Our target was chorismate mutase from Caldisphaera.

Target sequence: MENSLEEIEKLRENIDEIDFQIIDLLNKRISICKEIGKVKFSKKIKVIDLKREKEVLDKAGNYRKIFENIIELCRKEQTDNMEKV

Starting binder: NSDYEEDMEEVLEDFENAESYDEYFDVAEELEDVAEEVAEEGSEEAYEELKELIELLTEAFEELAEEDPSPEAEIILFLFRSIRSFFRSFLASQ

A model of the two together, with the target as the first chain:
């Protein structure tokens, strides 16, 4: 009984480490999104890229809804930067 | 102004004739191209006409996706909604 509770606690510690890595990767992805937005603005390239969005979602598998939210966040960060200019 | 009327009519015709998700994706790309052009060079008349087309096609595809749910349909629907969000944001900024 105690061993099973201790095992669950260890697994949760592993999950916490994974969650930290996920957050770190999301921050890196958003940073790259912002850099892409700056390039699009400076080169007057189209804001929307449906082919890119479809490619991301096609690869997402069971995580499609999560990636839809990530894409929306990316577009928001790119749009906010353009409006400040 | 009729500068974009033929482009919009072509998008609508292609939507009505589409028989696969690949063809619906092609329609979304056509619609996005028109939306970017209207946003860059369009008149207020073109703004209103395109807004109505984007809303019409997005709502029509929402009905199609409800009738026959699939991951492919949901992806295409997200793309139509992306165009709608872009153009709504553009209009709000005018």
């Amino acid at each position: 009984m105690e061993n099973s509770l201790e095992e669950i606690e260890k697994l949760r510690e592993n999950i916490d480490e994974i969650d930290f890595q996920i957050i770190d990767l999301l921050n890196k992805r958003i940073s790259i999104c912002k850099e892409i937005g700056k390039v699009k603005f400076s080169k007057k390239i189209k804001v929307i890229d449906l082919k890119r969005e479809k490619e991301v979602l096609d690869k997402a598998g069971n995580y499609r809804k999560i990636f839809e939210n990530i894409i929306e966040l990316c577009r928001k960060e790119q749009t906010d930067n353009m409006e400040k200019v | 102004n009729s500068d974009y009327e033929e482009d919009m009519e072509e998008v609508l015709e292609d939507f009505e004739n589409a028989e696969s998700y690949d063809e619906y994706f092609d329609v979304a790309e056509e619609l996005e191209d028109v939306a970017e052009e209207v946003a860059e060079e369009g008149s207020e008349e073109a703004y209103e006409e395109l807004k109505e087309l984007i809303e019409l096609l997005t709502e029509a595809f929402e009905e199609l996706a409800e009738e026959d749910p699939s991951p492919e349909a949901e992806i295409i629907l997200f793309l139509f909604r992306s165009i709608r969000s872009f153009f709504r944001s553009f209009l709000a900024s005018q």

All structures and effects on binding described here were computed rather than measured.

## Mutant 1

We began with E29D, F78K and L79M. The binder's Glu29 had grazed the target's Leu50 and Lys51, Phe78 had rested on Leu57, Glu68, Ile71 and Glu72, and Leu79 on Leu50 and Lys54.

Predicted binding was far weaker than at the start, and no reliable complex emerged. Putting a charge against hydrophobic Leu57 and Ile71 was one plausible cause.

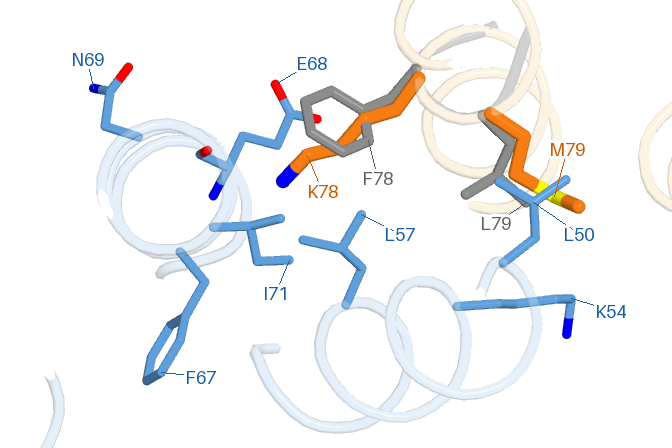
F78K and L79M, overlaid on the earlier pose near target Leu50, Leu57 and Ile71, with old side chains gray, new ones orange and target residues blue. Each close-up shows one of several predicted models, with close polar atoms joined by dashes; the description keeps to bonds found in a majority of the models.

## Mutant 2

Next came E36D, E74Y and F78L. Glu36 had touched the target's Lys46, Glu74 had formed salt bridges with Arg64 and Lys65, and Phe78 had covered Leu57 and Ile71.

This ranked far worse than the start, with no trustworthy pose. Leucine, though hydrophobic, may have filled the ring's space poorly.

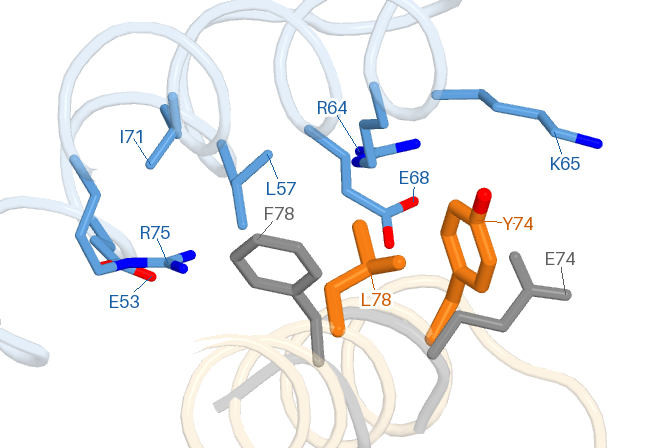
F78L and E74Y near target Leu57, Arg64, Lys65 and Ile71.

## Mutant 3

P71D, E74G and S89E replaced a proline grazing the target's Arg64, the glutamate paired with Arg64 and Lys65, and a serine brushing Thr79 and Glu83.

The result was a predicted gain, and it became the current lead. Binder Asp71 took over the salt bridge to Arg64, perhaps compensating for Glu74, and Ile75 gained contact with target Lys54 and Asp58. Gly74 made only slight contact, and Glu89 had no steady partner.

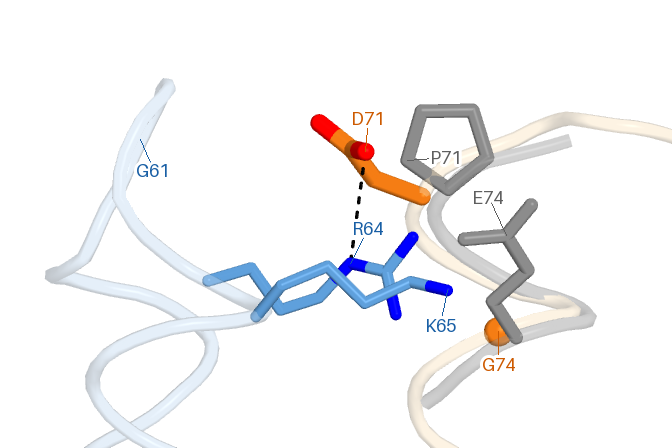
E74G and P71D near target Arg64 and Lys65.

## Mutant 4

This mutant carried F25K, S82D and F86W. Phe25 had lain against the target's Leu50, Lys51 and Lys54, Ser82 had hydrogen-bonded to Glu53 and Arg75, and Phe86 had touched Ile48.

It scored below the current lead. Binder Trp86 still touched Ile48, but Lys25 kept only Lys54, and Asp82 paired with Arg75 while crowding Glu53's like charge. Lost packing and repulsion may have outweighed the new bonds.

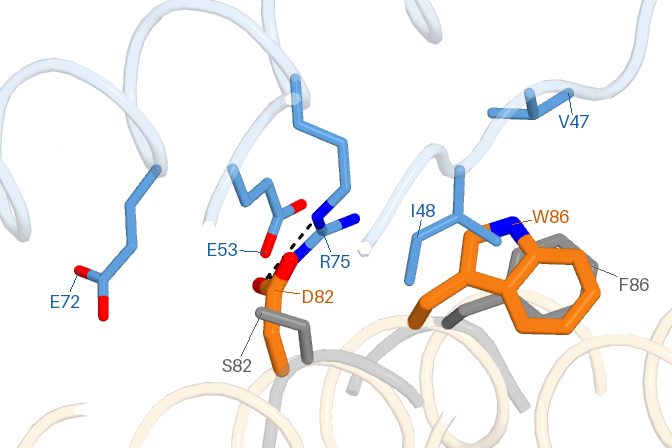
S82D and F86W near target Ile48, Glu53 and Arg75.

## Mutant 5

E29W, E32F and S82W added three aromatics. Glu29 had skimmed the target's Leu50 and Lys51, Glu32 had contacted Ile48 and Leu50 and paired with Lys46, and Ser82 had bridged Glu53 and Arg75.

The predicted loss was large, and the binder could not be placed reliably. Tryptophan may have been too bulky for the polar site at 82.

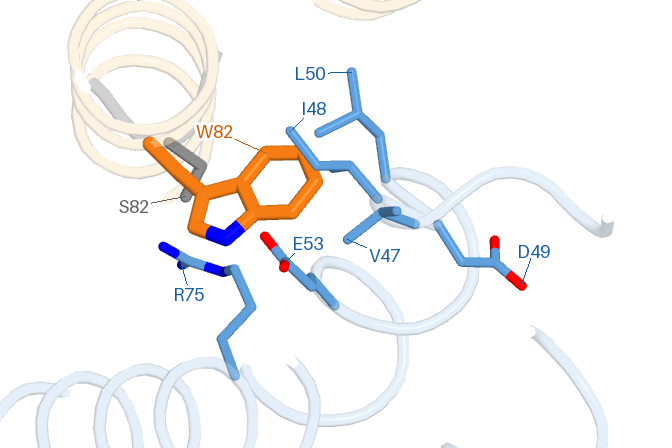
S82W, overlaid on the earlier pose, near target Glu53 and Arg75.

## Mutant 6

Here we had E29D, D71V and L79F. Glu29 had been at the fringe of the target's Leu50 and Lys51, Asp71 had paired with Arg64, and Leu79 had leaned on Leu50.

These changes were predicted to destabilize the complex greatly. Binder Asp29 found a salt bridge to Lys46, but Val71 hardly reached Arg64. Phe79 spread across Leu50, Glu53, Lys54 and Leu57 while Ser82 lost its bond to Glu53 and Ile83 left Leu50, suggesting crowding.

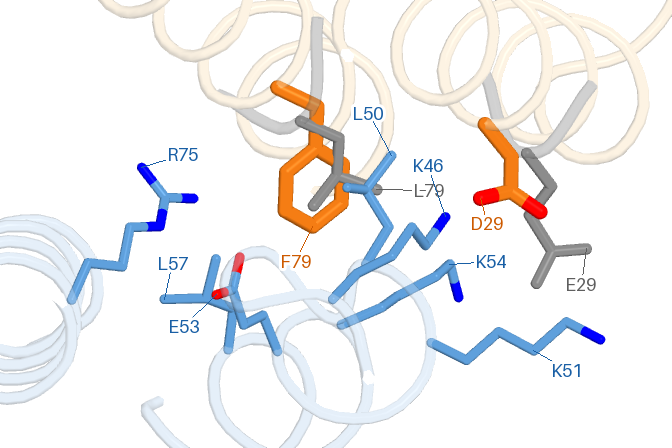
L79F and E29D near target Lys46, Leu50, Glu53 and Lys54.

## Mutant 7

D33W, L79M and I83Q replaced an aspartate paired with the target's Lys46 and two hydrophobic neighbors of Leu50.

The mutant ranked far below the current lead, with no dependable pose. Losing a salt bridge while disturbing the cover over Leu50 could explain this.

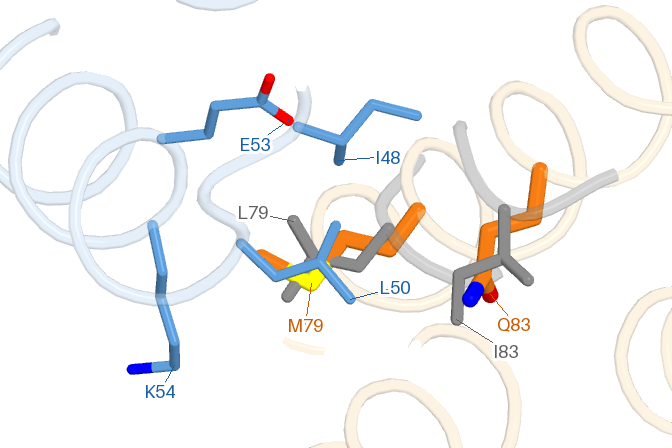
L79M and I83Q near target Ile48 and Leu50.

## Mutant 8

We then tried E32Y, S82Q and S85D. Glu32 had lain along the target's Lys46, Ile48 and Leu50, pairing with the lysine. Ser82 had bonded to Glu53 and Arg75, and Ser85 had brushed Arg75.

Predicted binding was stronger, making this the current lead. Binder Tyr32 kept the packing and traded the salt bridge for hydrogen bonds to the backbone of Val47 and Ile48, plausibly anchoring that target loop. Gln82 held Glu53, Asp85 stayed peripheral, and Glu89 gained a salt bridge to Arg75. No single change could take the credit.

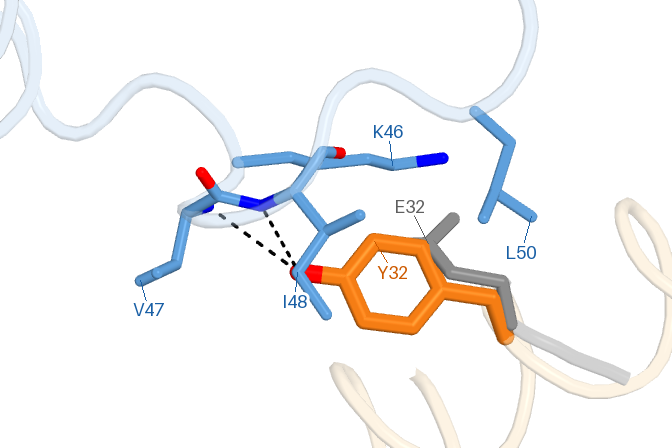
E32Y beside target Lys46, Val47, Ile48 and Leu50.

## Mutant 9

Of E9R, E48Q and F86Y, only the last replaced a steady contact, Phe86 against the target's Ile48.

The mutant scored level with the current lead, which we kept. Binder Tyr86 still touched Ile48, so the hydroxyl seemed tolerated, and Gln82 added a bond to Arg75 without evident benefit.

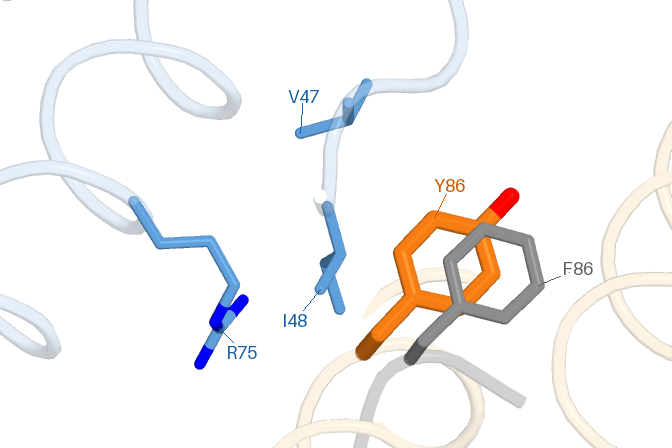
F86Y near target Val47, Ile48 and Arg75.

## Mutant 10

L79N alone replaced the leucine resting on the target's Leu50.

Predicted binding was much weaker. Binder Asn79 still touched Leu50, but Tyr32 and Ile83 lost it, and Ile75 lost target Asp58. A polar amide apparently could not hold this hydrophobic cluster together.

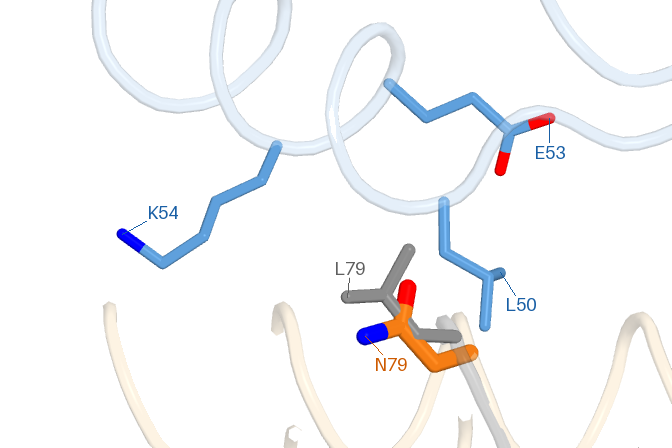
L79N near target Leu50, Glu53 and Lys54.

## Mutant 11

E44P, Y47R and L64V altered three residues in the binder's third helix, none in steady contact with the target.

The ranking was essentially unchanged, and the current lead stayed. The replacements also lay outside the interface, which probably explained the tolerance.

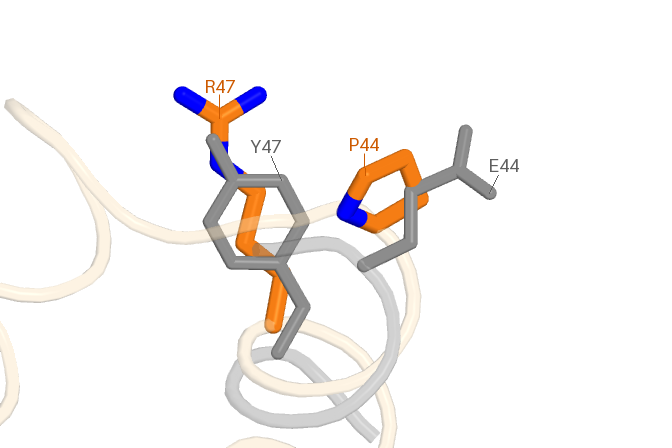
E44P and Y47R, with no target residue close enough to draw.

## Mutant 12

S70D, D71Q and F78K came next. Ser70 had skimmed the target's Arg64, Asp71 had paired with it, and Phe78 had covered Leu57 and Ile71.

We saw a large predicted loss and no credible pose. As in mutant 1, lysine at 78 was suspect, though neutralizing Asp71 could also have mattered.

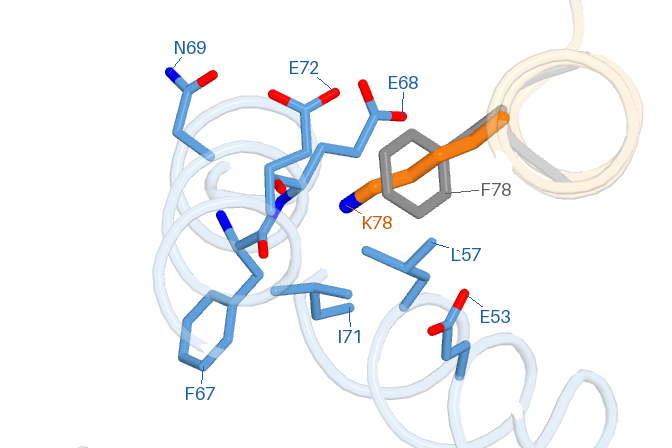
F78K, overlaid on the earlier pose, near target Leu57, Glu68, Ile71 and Glu72.

## Mutant 13

Y32F, E36D and F78W were conservative changes. Tyr32 had bonded to the target's backbone at Val47 and Ile48, Glu36 had touched Lys46 and bonded to Val47's backbone, and Phe78 had sat on Leu57 and Ile71.

The mutant ranked far worse than the current lead. Those backbone bonds vanished, although binder Asp36 paired with Lys46. Trp78 added contact with Glu53 and a bond to Glu72, but Leu79 slipped from Leu50 to Lys54. The missing hydroxyl or the larger ring may have been responsible.

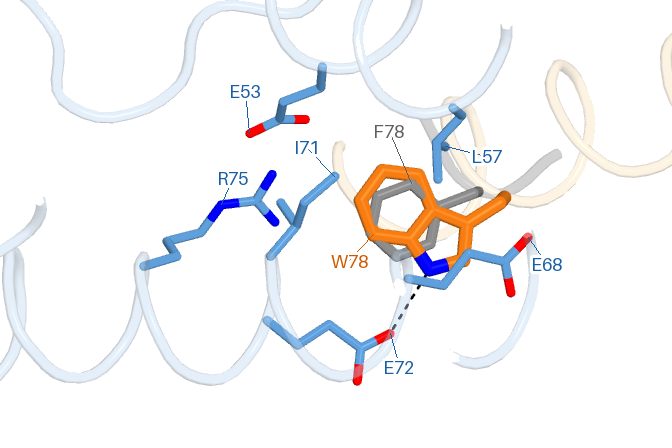
F78W near target Glu53, Leu57, Ile71 and Glu72.

## Mutant 14

Y32T, D71L and E89Y replaced the tyrosine bonded to the target's loop and the acids paired with Arg64 and Arg75.

It scored far below the current lead. Binder Thr32 only grazed Ile45 and Leu50, Leu71 merely leaned on Arg64, and Tyr89 touched Thr79 and bonded to Glu83. These contacts apparently could not replace the backbone bonds and both salt bridges.

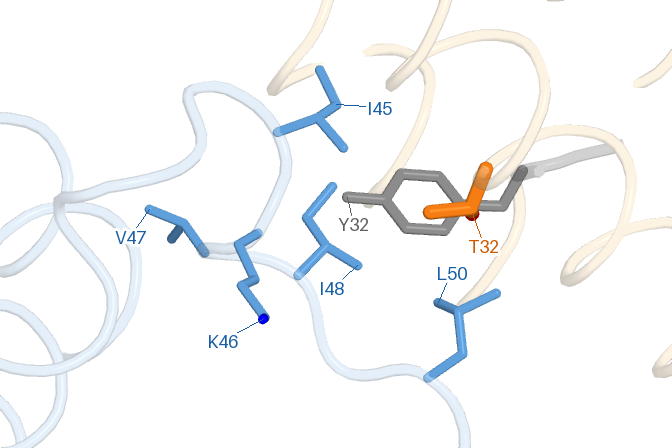
Y32T near target Ile45, Val47, Ile48 and Leu50.

## Mutant 15

F87E alone replaced a phenylalanine with no steady target contact.

The change was predicted to stabilize the complex and gave us a new current lead. Glu87 had no steady partner either, so direct contacts did not explain the gain. Binder Phe86 now reached target Arg75 and Thr79, and Gln82 bonded to Arg75, while Tyr32 left Leu50. The helix may have settled differently.

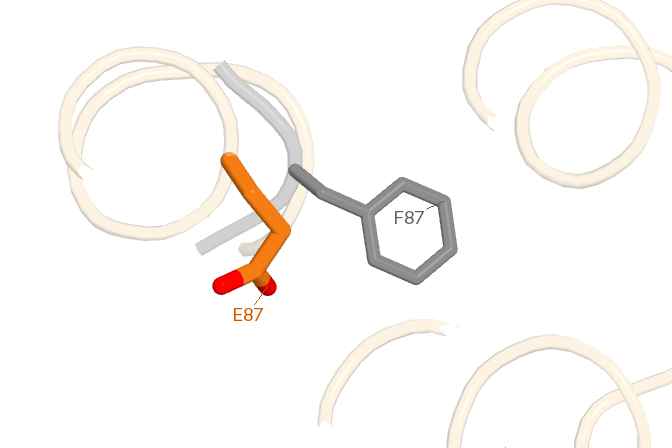
F87E, with no target residue near enough to show.

## Mutant 16

This mutant combined Y32R, D71T and Q82R. Tyr32 had held the target's loop, Asp71 had paired with Arg64, and Gln82 had bonded to Glu53 and Arg75.

Predicted binding fell sharply. Binder Arg32 kept one backbone bond but approached Lys46, and Arg82 paired with Glu53 but sat beside Arg75, both probably incurring repulsion. Thr71 scarcely reached Arg64, and Phe86 lost several contacts.

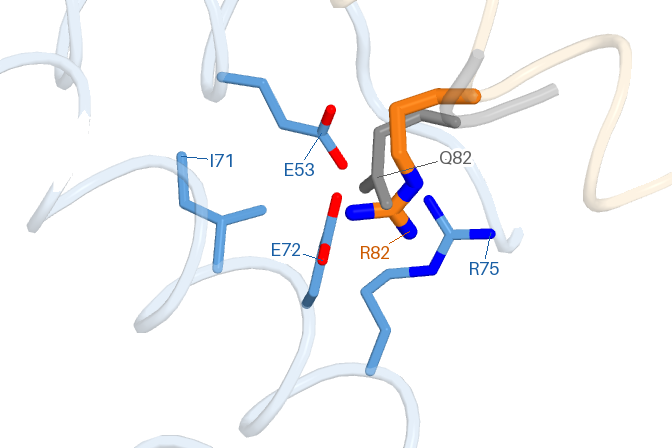
Q82R near target Glu53 and Arg75.

## Mutant 17

I83P, E89R and F90I altered the fourth helix. Ile83 had touched the target's Leu50, Glu89 had paired with Arg75, and Phe90 had covered Thr79, Met82 and Glu83.

This ranked far worse than the current lead, and its pose was uncertain. Proline could have distorted the helix, and arginine could have repelled Arg75.

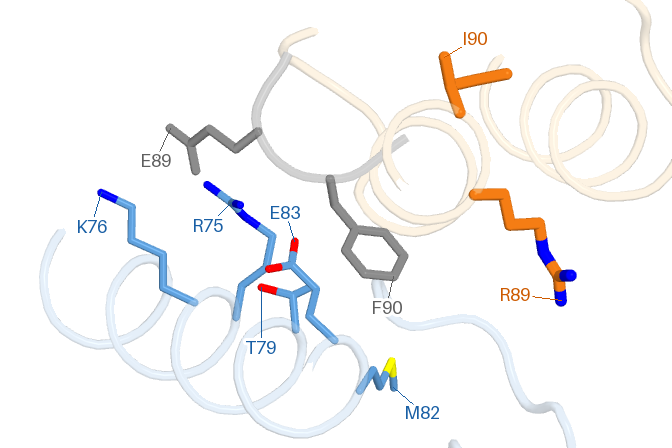
F90I and E89R, overlaid on the earlier pose, near target Arg75, Thr79, Met82 and Glu83.

## What the target favored

The best design was mutant 15, carrying E32Y, P71D, E74G, S82Q, S85D, F87E and S89E. It ranked far above the start, with a confidently predicted interface.

Final binder: NSDYEEDMEEVLEDFENAESYDEYFDVAEELYDVAEEVAEEGSEEAYEELKELIELLTEAFEELAEEDPSDEAGIILFLFRQIRDFEREFLASQ

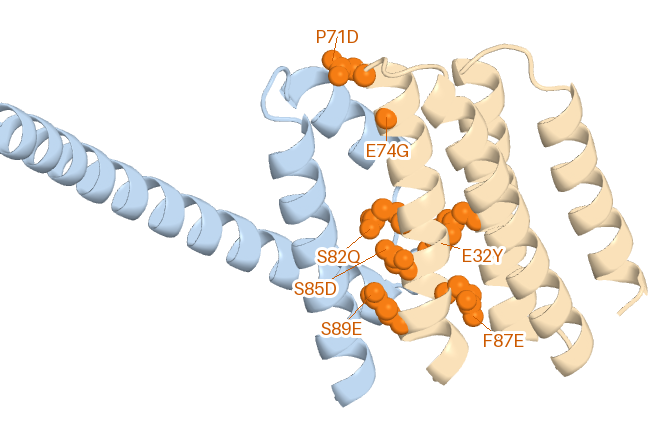
The final complex, with the target pale blue, the binder pale orange and changed side chains as orange spheres.

The predictions favored a hydrophobic center: binder Phe78 and Ile75 around the target's Leu57, and Leu79, Ile83 and Phe25 around Leu50. Binder Phe86 covered target Ile48, and Phe90 covered Thr79 and Met82. Every mutant altering 78 or 79 ranked far worse, though only L79N was tested alone.

Around that center, they favored binder acids at 33, 71 and 89 facing target Lys46, Arg64 and Arg75, tyrosine at 32 bonding to the loop backbone, and a neutral polar side chain at 82 between Glu53 and Arg75. Outside the interface, glutamate was preferred to phenylalanine at 87.

The predictions argued against polarity or extra bulk at 78 and 79, either charge at 82, and giving up the acid at 71 or the tyrosine at 32, although most of that evidence came from combined changes.